Side-chain substitutions in a minibinder against a Mastigocoleus GIY-YIG protein

The target was a GIY-YIG domain-containing protein from Mastigocoleus.

Target sequence: MIVPKAVKPKLLPSIRLDNLEKLPEIAAIYFVLNDKEEVLYIGKTENIKQKWNSNAKQELLKVTRNAIITYFPVASADSLNQIETTLIKWFKPEYNVTEKNDCQFR

Starting binder: DEEEEEEEEEFSEAEQELYTRAALRAQSTIARRAKRLSRKEIRSLIRRIVAVFRKRNPGFDEAYLEQLYYIALFIIEVARKNQ

The two are predicted to dock like this:
């Protein structure tokens, strides 16, 4: 079994904040990285292109000004919850473990 | 000095499409067979799928293909635990 430590989020398809509309219409797990390639947030979506409306982009700016979104596609949406949970437990990103739930782009 | 090329690379739409197709194909193909295969056989099958992709797309960055392999294996193992 591959442990998530072999997964390097910066070596995944990537899109800058200004170009989020270029994302494909797929179910995916995504990572929000800062300019130091630190994982700030991990999320899931059934459609990564449609996720990033105006409000979601504003929430990204609260996390970091220079957000980079990386992602991998997931063939079965039924697996999204368990994949996300496993990765959050492994990476423990600051914005996933913050108790105040200030982010709304989930 | 090539180390000064710190361009924050983002994927073109074409590169995103290629990666997405390869990743979804690997996940779907192996999910069909994973119940009958040992972990070693699953790794071998994923490795062969990635090798075919590499041969068809020789200019694609090898580091991203390595991640495709690890991600596909991880996803398949998570899916198996839900069965």
């Amino acid at each position: 079994m591959i442990v998530p430590k072999a997964v390097k989020p910066k070596l995944l398809p990537s899109i800058r904040l200004d170009n989020l509309e270029k994302l494909p219409e797929i179910a995916a797990i995504y990572f929000v990285l800062n300019d130091k390639e630190e994982v700030l947030y991990i999320g899931k979506t059934e459609n990564i292109k449609q996720k990033w409306n105006s409000n979601a982009k504003q929430e990204l700016l609260k996390v970091t000004r220079n957000a980079i979104i990386t992602y991998f596609p997931v063939a079965s949406a039924d697996s999204l919850n368990q994949i996300e949970t496993t990765l959050i437990k492994w990476f423990k990103p600051e914005y996933n473990v913050t108790e105040k739930n200030d982010c709304q782009f989930r | 000095d090539e180390e000064e090329e710190e361009e924050e690379e983002e994927f073109s739409e074409a590169e995103q499409e290629l990666y997405t197709r390869a990743a979804l194909r690997a996940q779907s193909t192996i999910a069909r067979r994973a119940k009958r295969l040992s972990r070693k056989e699953i790794r071998s099958l994923i490795r062969r799928i990635v090798a075919v992709f590499r041969k068809r797309n020789p200019g694609f960055d090898e580091a991203y293909l390595e991640q495709l392999y690890y991600i596909a294996l991880f996803i398949i193992e998570v899916a198996r635990k839900n069965q």

All structures and binding outcomes here are predictions, with no affinity measurements behind them.

1. The first round combined Tyr64→His and Ile71→Thr in the binder's third helix. Tyr64 had rested on target Leu11 and Leu12, and Ile71 on target Val7, Leu12 and Phe72. The predicted effect was neutral, so the starting design remained the parent. Both smaller residues let go of target Leu12, while His64 hydrogen-bonded to the backbone of target Leu11, perhaps offsetting the lost packing.

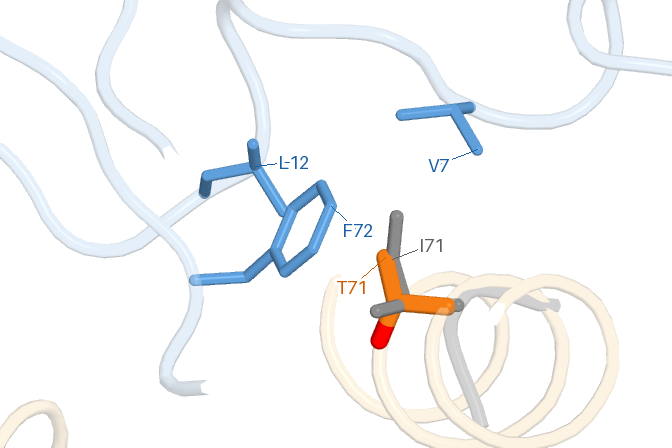
Ile71→Thr beside target Val7, Leu12 and Phe72, with the old side chain gray, the new one orange and target residues blue. In every panel, a dashed line is a polar contact in that particular model; the text follows the consensus of the predictions, so the two can differ.

2. Next came Glu10→Leu, in the binder's N-terminal loop, and Arg39→Lys, in its second helix. Glu10 had packed against target Ile15 and hydrogen-bonded to target Asn19 and the Arg16 backbone; Arg39 only grazed target Met1. The variant came out level in the prediction and was not kept. Leu10 lost those bonds and Lys39 made no lasting contact, suggesting that neither position contributed much.

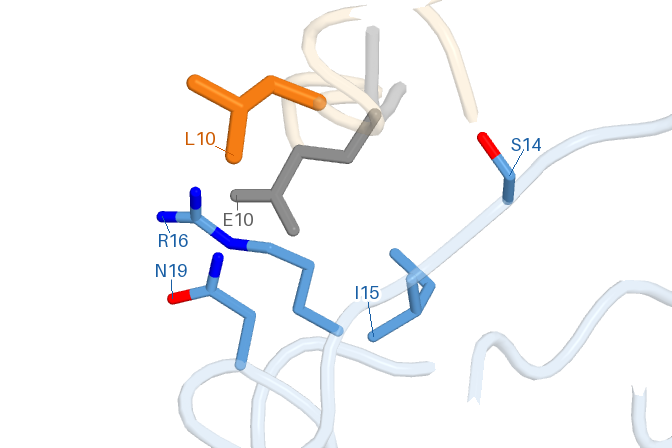
Glu10→Leu near target Ser14, Ile15, Arg16 and Asn19.

3. This round made Phe11→Ser in the loop, with Gln16→Tyr and Gln27→Tyr in the first helix. Phe11 had covered target Leu12 and Pro13, Gln16 had hydrogen-bonded to target Tyr71 and the Lys22 backbone, and Gln27 to the backbone of target Pro73 and Ala75. The set was predicted to diminish binding and was dropped. Ser11 lost touch with the target, and Tyr16 and Tyr27 merely leaned on target Pro13 and Pro73, respectively. Losing either the aromatic cover or the amide hydrogen bonds could explain the decline.

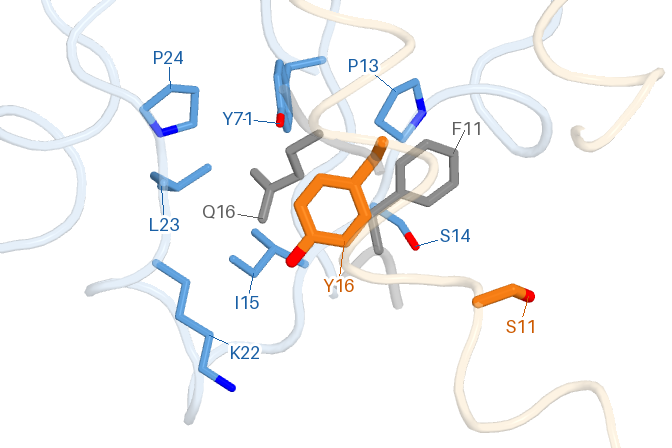
Gln16→Tyr and Phe11→Ser with target Pro13, Ser14, Ile15, Lys22 and Tyr71.

4. Glu7→Gly and Thr20→Val were tried with Ile71→Thr. Glu7, in the loop, had only brushed target Arg16; Thr20, in the first helix, lay against target Ile26 and Pro73; Ile71 met target Val7, Leu12 and Phe72. The predicted effect was positive, and this became the parent. Val20 added target Tyr71 to its contacts, Thr71 again gave up target Leu12, and Gly7 had no steady partner. A methyl in place of a hydroxyl plausibly suited the nonpolar patch around Val20, though that substitution was never tested alone.

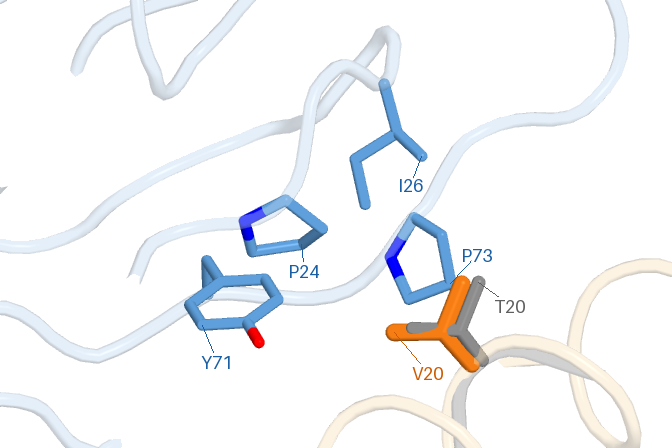
Thr20→Val among target Pro24, Ile26, Tyr71 and Pro73.

5. Tyr19→Trp and Ser28→Arg both fell in the first helix, where Tyr19 sat on target Pro13 and Ser28 scarcely reached target Ala75. The pair came out ahead in the prediction and was carried forward. Trp19 spanned target Leu12, Pro13 and Phe72, whereas Arg28 stayed peripheral, and binder Glu13 gained a salt bridge to target Lys22. The broader indole covering hydrophobic surface is a likely, though unisolated, explanation.

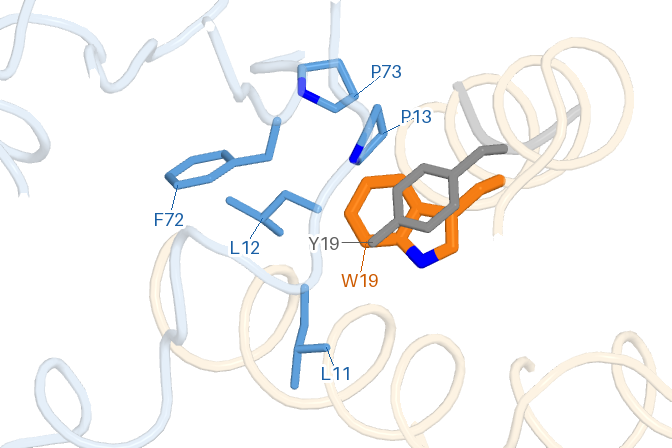
Tyr19→Trp against target Leu11, Leu12, Pro13, Phe72 and Pro73.

6. Tyr64→His returned, now with Ile75→Thr in the same helix. Tyr64 had contacted target Leu11 and Leu12, and Ile75 target Phe72 and Ile83. Predicted binding hardly moved, and the parent stood. His64 again traded target Leu12 for a bond to the Leu11 backbone, while Thr75 kept only target Ile83. Isoleucine's full bulk seemed unnecessary there.

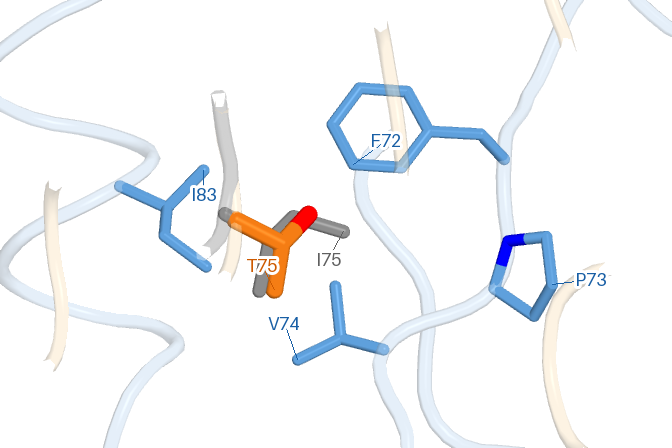
Ile75→Thr near target Phe72, Pro73, Val74 and Ile83.

7. The same positions took Tyr64→Ala and Ile75→Asp, joined by Glu77→Met. Tyr64 still lay on target Leu11 and Leu12, and Ile75 on target Phe72 and Ile83, while Glu77 had no regular partner. This variant fell behind in the prediction and was set aside. Ala64 hardly reached target Leu11, Met77 found nothing, and Asp75 hydrogen-bonded to target Ser79 while lying against Ile83. A carboxylate in such nonpolar surroundings is costly to desolvate, and losing the ring at 64 may also have hurt.

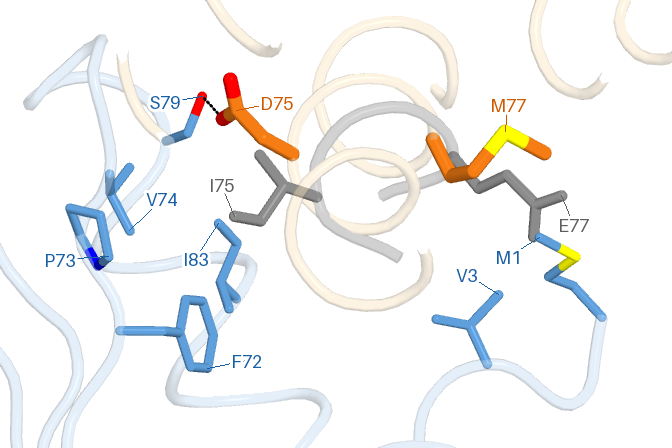
Ile75→Asp and Glu77→Met with target Met1, Val3, Phe72, Ser79 and Ile83.

8. Lys40→Arg altered a second-helix residue that stood clear of the target, and Tyr70→Arg a third-helix residue resting on target Ala6. The predicted effect was negligible, leaving the parent in place. Arg40 stayed clear and Arg70 still met target Ala6, so that contact apparently did not require a ring.

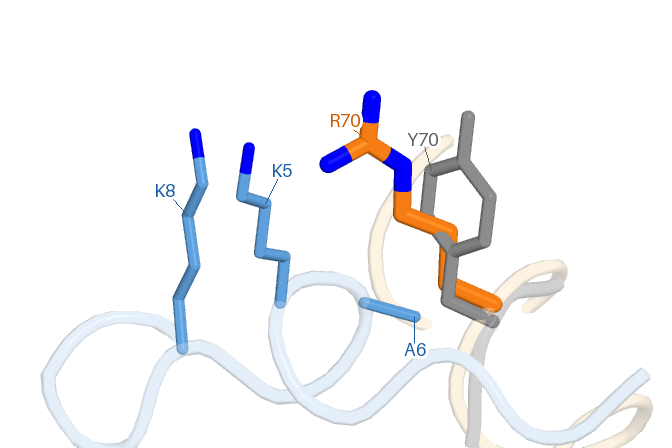
Tyr70→Arg beside target Lys5, Ala6 and Lys8.

9. Phe11→Trp, Glu13→Leu and Gln16→His clustered around the start of the first helix. Phe11 had covered target Leu12 and Pro13, Glu13 had paired with target Lys22, and Gln16 had touched target Pro13 and bonded to the Ser14 backbone. The predicted effect was negative, and none was retained. Trp11 and His16 actually broadened their contacts, while Leu13 kept only packing against target Lys22. Binder Glu9 also came near the like-charged target Glu37, but the contacts offered no clear explanation.

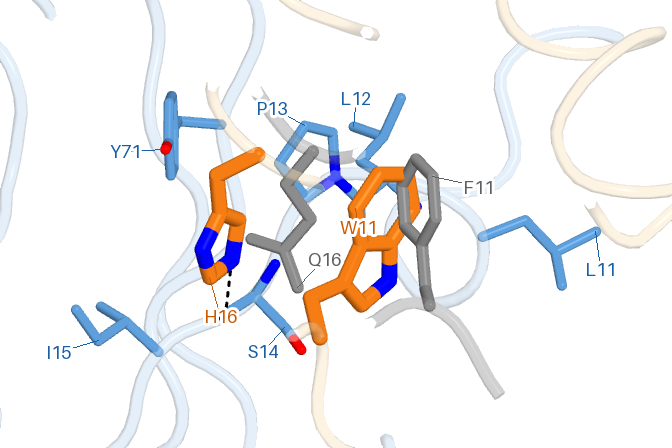
Gln16→His and Phe11→Trp with target Leu12, Pro13, Ser14 and Tyr71.

10. Ile75→Ala and Val78→Thr lay a turn apart in the third helix. Ile75 had packed against target Phe72 and Ile83, and Val78 against target Gln82 and Ile83. Together they were predicted to boost binding, giving a new parent. Ala75 only skimmed target Ser79 and Ile83, while Thr78 kept valine's partners and added target Ser79. Less bulk may have let the helix settle better, and threonine may suit this partly polar surface, but their shares could not be separated.

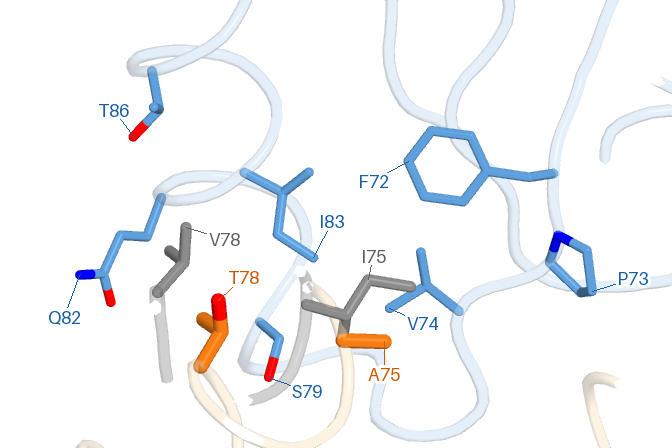
Val78→Thr and Ile75→Ala facing target Phe72, Ser79, Gln82 and Ile83.

11. Glu6→Ala accompanied Leu24→Trp in the first helix and Gln67→Trp in the third. Glu6 had no stable contact, and Leu24 lay on target Pro73 and Ala75. Gln67 nestled among target Val7, Lys8, Leu11 and Leu12, hydrogen-bonding to the Ala6 and Lys8 backbone. The design came out far behind in the prediction and was discarded. Trp67 touched more of the target but lost the Ala6 bond, Trp24 exchanged target Pro73 for Ile26, and Ala6 of the binder stayed free. Contacts around binder residues 11 to 16 also rearranged, hinting that the bulky rings disturbed the fit.

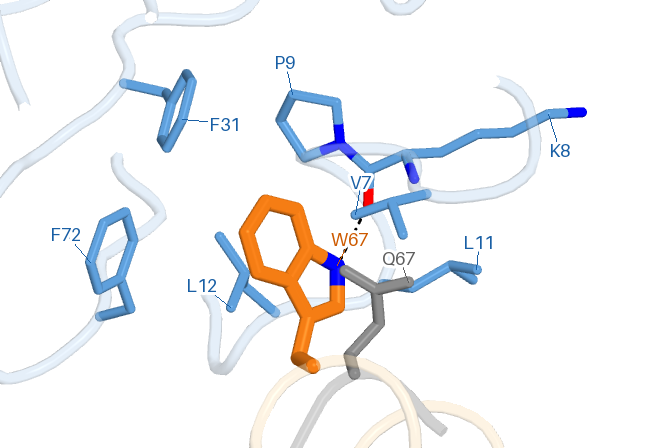
Gln67→Trp among target Val7, Lys8, Pro9, Leu11, Leu12 and Phe72.

12. Phe74→Asn and Ala79→Val were both in the third helix. Phe74 had sat among target Val3, Ile83, Thr86 and Leu87, while Ala79 lightly touched target Ser76 and Ser79. The pair was predicted to diminish binding, so the parent was kept. Asn74 bonded to the target Val3 backbone and touched Phe72 but left the target helix, and Val79 made no steady contact. A small amide was probably a poor replacement for a ring in that hydrophobic site.

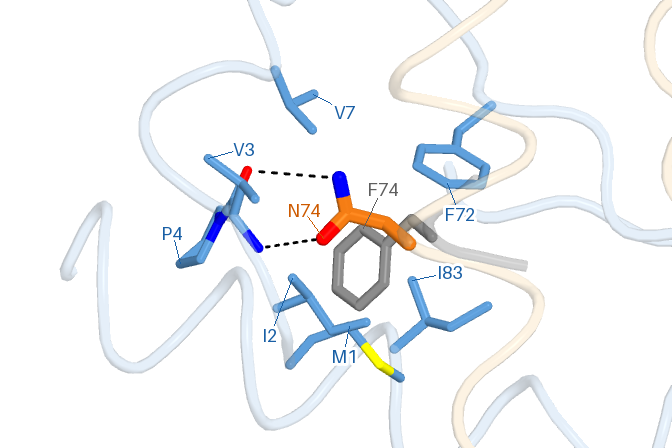
Phe74→Asn with target Val3, Pro4, Val7, Phe72 and Ile83.

13. Arg39→Leu, Tyr64→Phe and Tyr70→Gln replaced residues that grazed target Met1, packed on target Leu11 and rested on target Ala6, respectively. The prediction put the variant level with the parent, which stayed. Each new residue kept its partner, and Phe64 also reached target Leu12. Neither tyrosine hydroxyl appeared important.

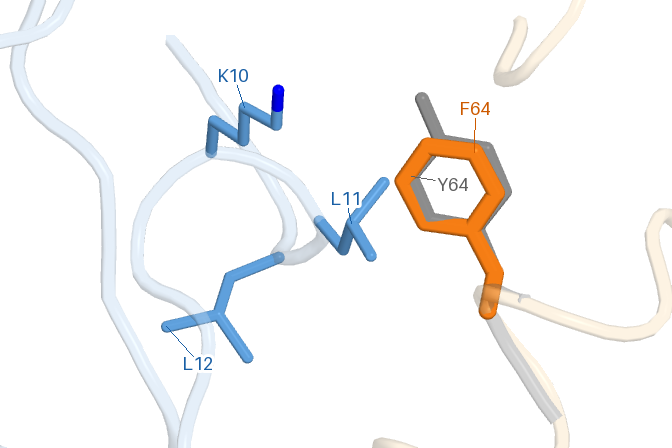
Tyr64→Phe beside target Lys10, Leu11 and Leu12.

14. Glu13→Pro was paired with Lys81→Arg near the binder's C-terminus. Glu13 had formed the salt bridge with target Lys22, and Lys81 had no lasting contact. Their predicted effect was negative, and they were dropped. Pro13 of the binder made no steady contact, although Arg81 hydrogen-bonded to target Thr86. Binder Trp19 slipped off target Phe72 and binder Ala23 off target Pro73, so a shift of the first helix may have mattered more than the salt bridge.

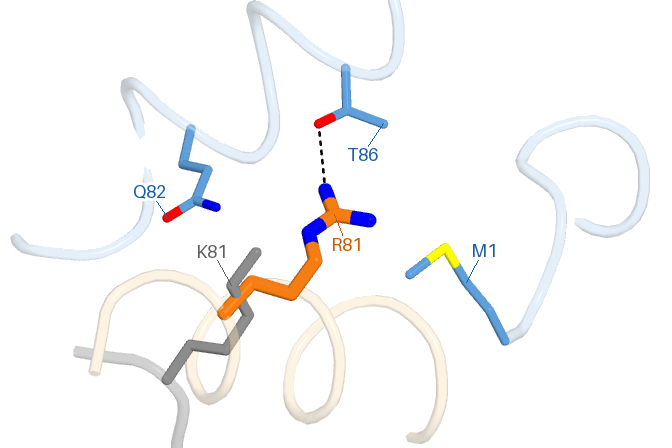
Lys81→Arg near target Met1, Gln82 and Thr86.

15. Ala75→Thr and Thr78→His revisited the third helix, where Ala75 skimmed target Ser79 and Ile83 and Thr78 met target Ser79, Gln82 and Ile83. The predicted effect was neutral, and the parent was unchanged. Thr75 packed against target Phe72 and Ile83, and His78 swapped target Ser79 for Thr86. The site seemed to accommodate these larger residues without rewarding them.

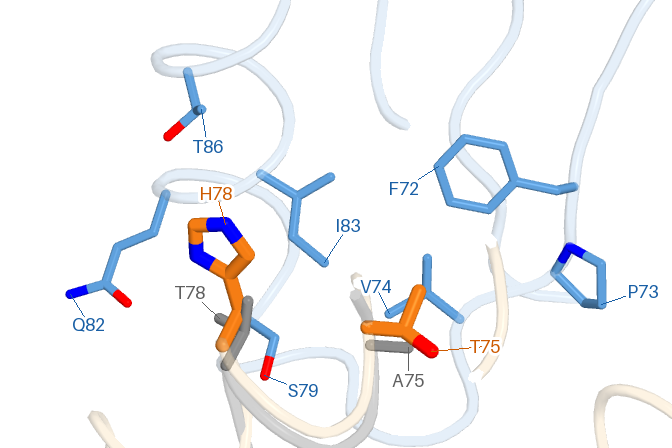
Thr78→His and Ala75→Thr facing target Phe72, Ser79, Gln82, Ile83 and Thr86.

16. Gln27→Gly came with Lys81→Met. Gln27 had hydrogen-bonded to the backbone of target Pro73 and Ala75 and packed against Val74 and Ala75; Lys81 had no regular partner. The predicted effect was strongly negative, and the variant was abandoned. It could not be placed reliably on the target, so its contacts are unknown. Glycine both removes the amide and tends to destabilize a helix, making it the likelier cause, although Met81 cannot be excluded.

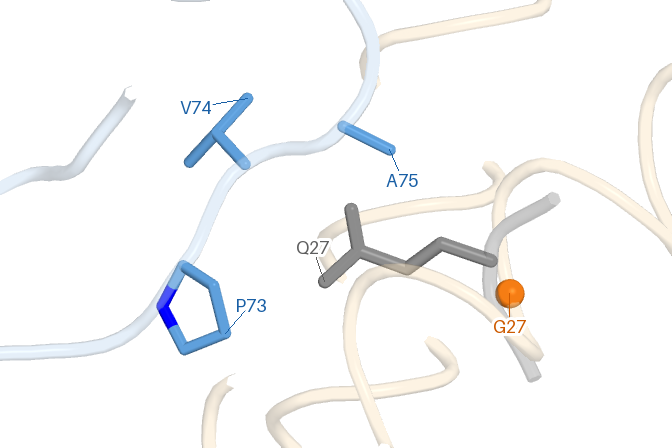
Gln27→Gly, laid onto the parent's pose, beside target Pro73, Val74 and Ala75.

17. Glu6→Ile in the loop joined Ala63→Val and Ala79→Asp in the third helix. Glu6 was free of the target, Ala63 touched target Leu11, and Ala79 brushed target Ser76 and Ser79. Predicted binding was essentially unchanged, and the parent was retained. Ile6 stayed free, Val63 kept target Leu11, and Asp79 hydrogen-bonded to target Ser76 and, through backbone, Ser79. Such bonds at the rim may simply replace bonds to water.

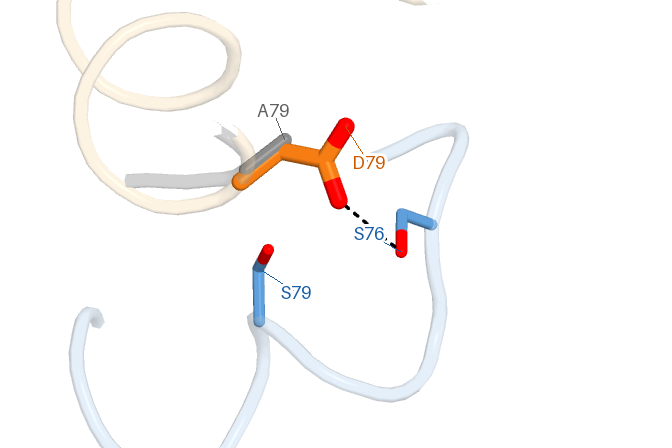
Ala79→Asp beside target Ser76 and Ser79.

18. Glu13→Ala, Ala23→Ser and Ala79→His replaced the partner of target Lys22, a first-helix residue on target Pro73, and the light contact with target Ser76 and Ser79. The variant came out even in the prediction and was not adopted. Ser23 stayed on target Pro73, His79 bonded much as aspartate had, and Ala13 lost the salt bridge. That bridge therefore looked dispensable, unless the other substitutions compensated.

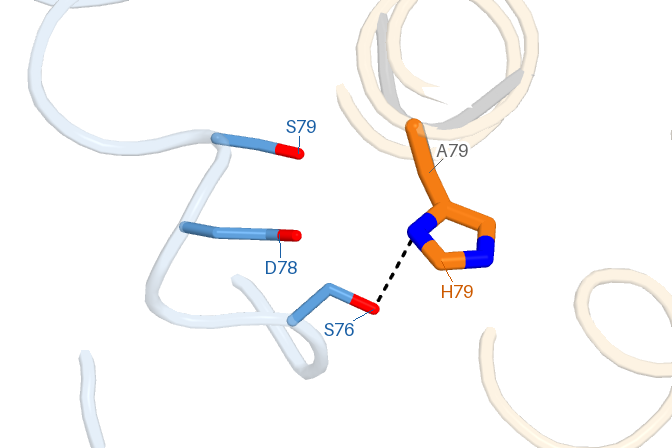
Ala79→His near target Ser76, Asp78 and Ser79.

The best design was the parent from round 10, carrying Glu7→Gly, Tyr19→Trp, Thr20→Val, Ser28→Arg, Ile71→Thr, Ile75→Ala and Val78→Thr. It came out far ahead of the start in the prediction, with a confidently modelled interface.

Final binder: DEEEEEGEEEFSEAEQELWVRAALRAQRTIARRAKRLSRKEIRSLIRRIVAVFRKRNPGFDEAYLEQLYYTALFAIETARKNQ

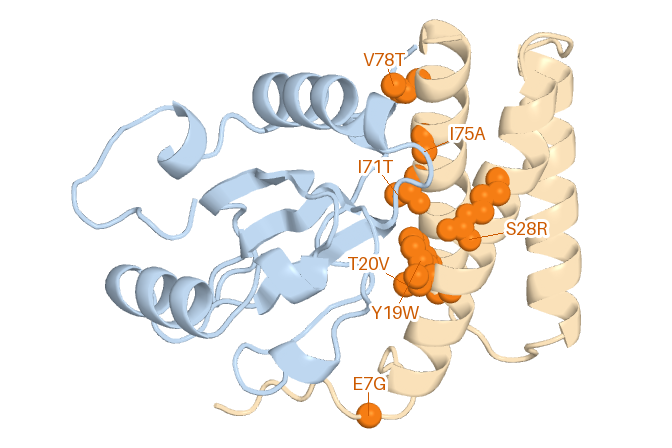
The final complex, with the target pale blue, the binder pale orange and side chains that differ from the start as orange spheres.

For this target, the predictions favor nonpolar packing combined with amides that bond to the target's backbone. On the binder, that means tryptophan at 19 over target Leu12, Pro13 and Phe72, valine at 20, phenylalanine at 11, and phenylalanine at 74 against target Val3, Ile83, Thr86 and Leu87. They favor keeping Gln16, Gln27 and Gln67, which bond to the target backbone at Ser14, at Pro73 and Ala75, and at Ala6 and Lys8, respectively. Position 64 accepts several rings, while modest uncharged side chains suit 71, 75 and 78.

Binder positions 39, 40 and 70 looked permissive, and added hydrogen bonds at 79 brought no predicted gain. The predictions argue against tryptophan at 24 and 67, glycine or tyrosine at 27, asparagine at 74 and aspartate at 75, although each was tested only alongside other substitutions.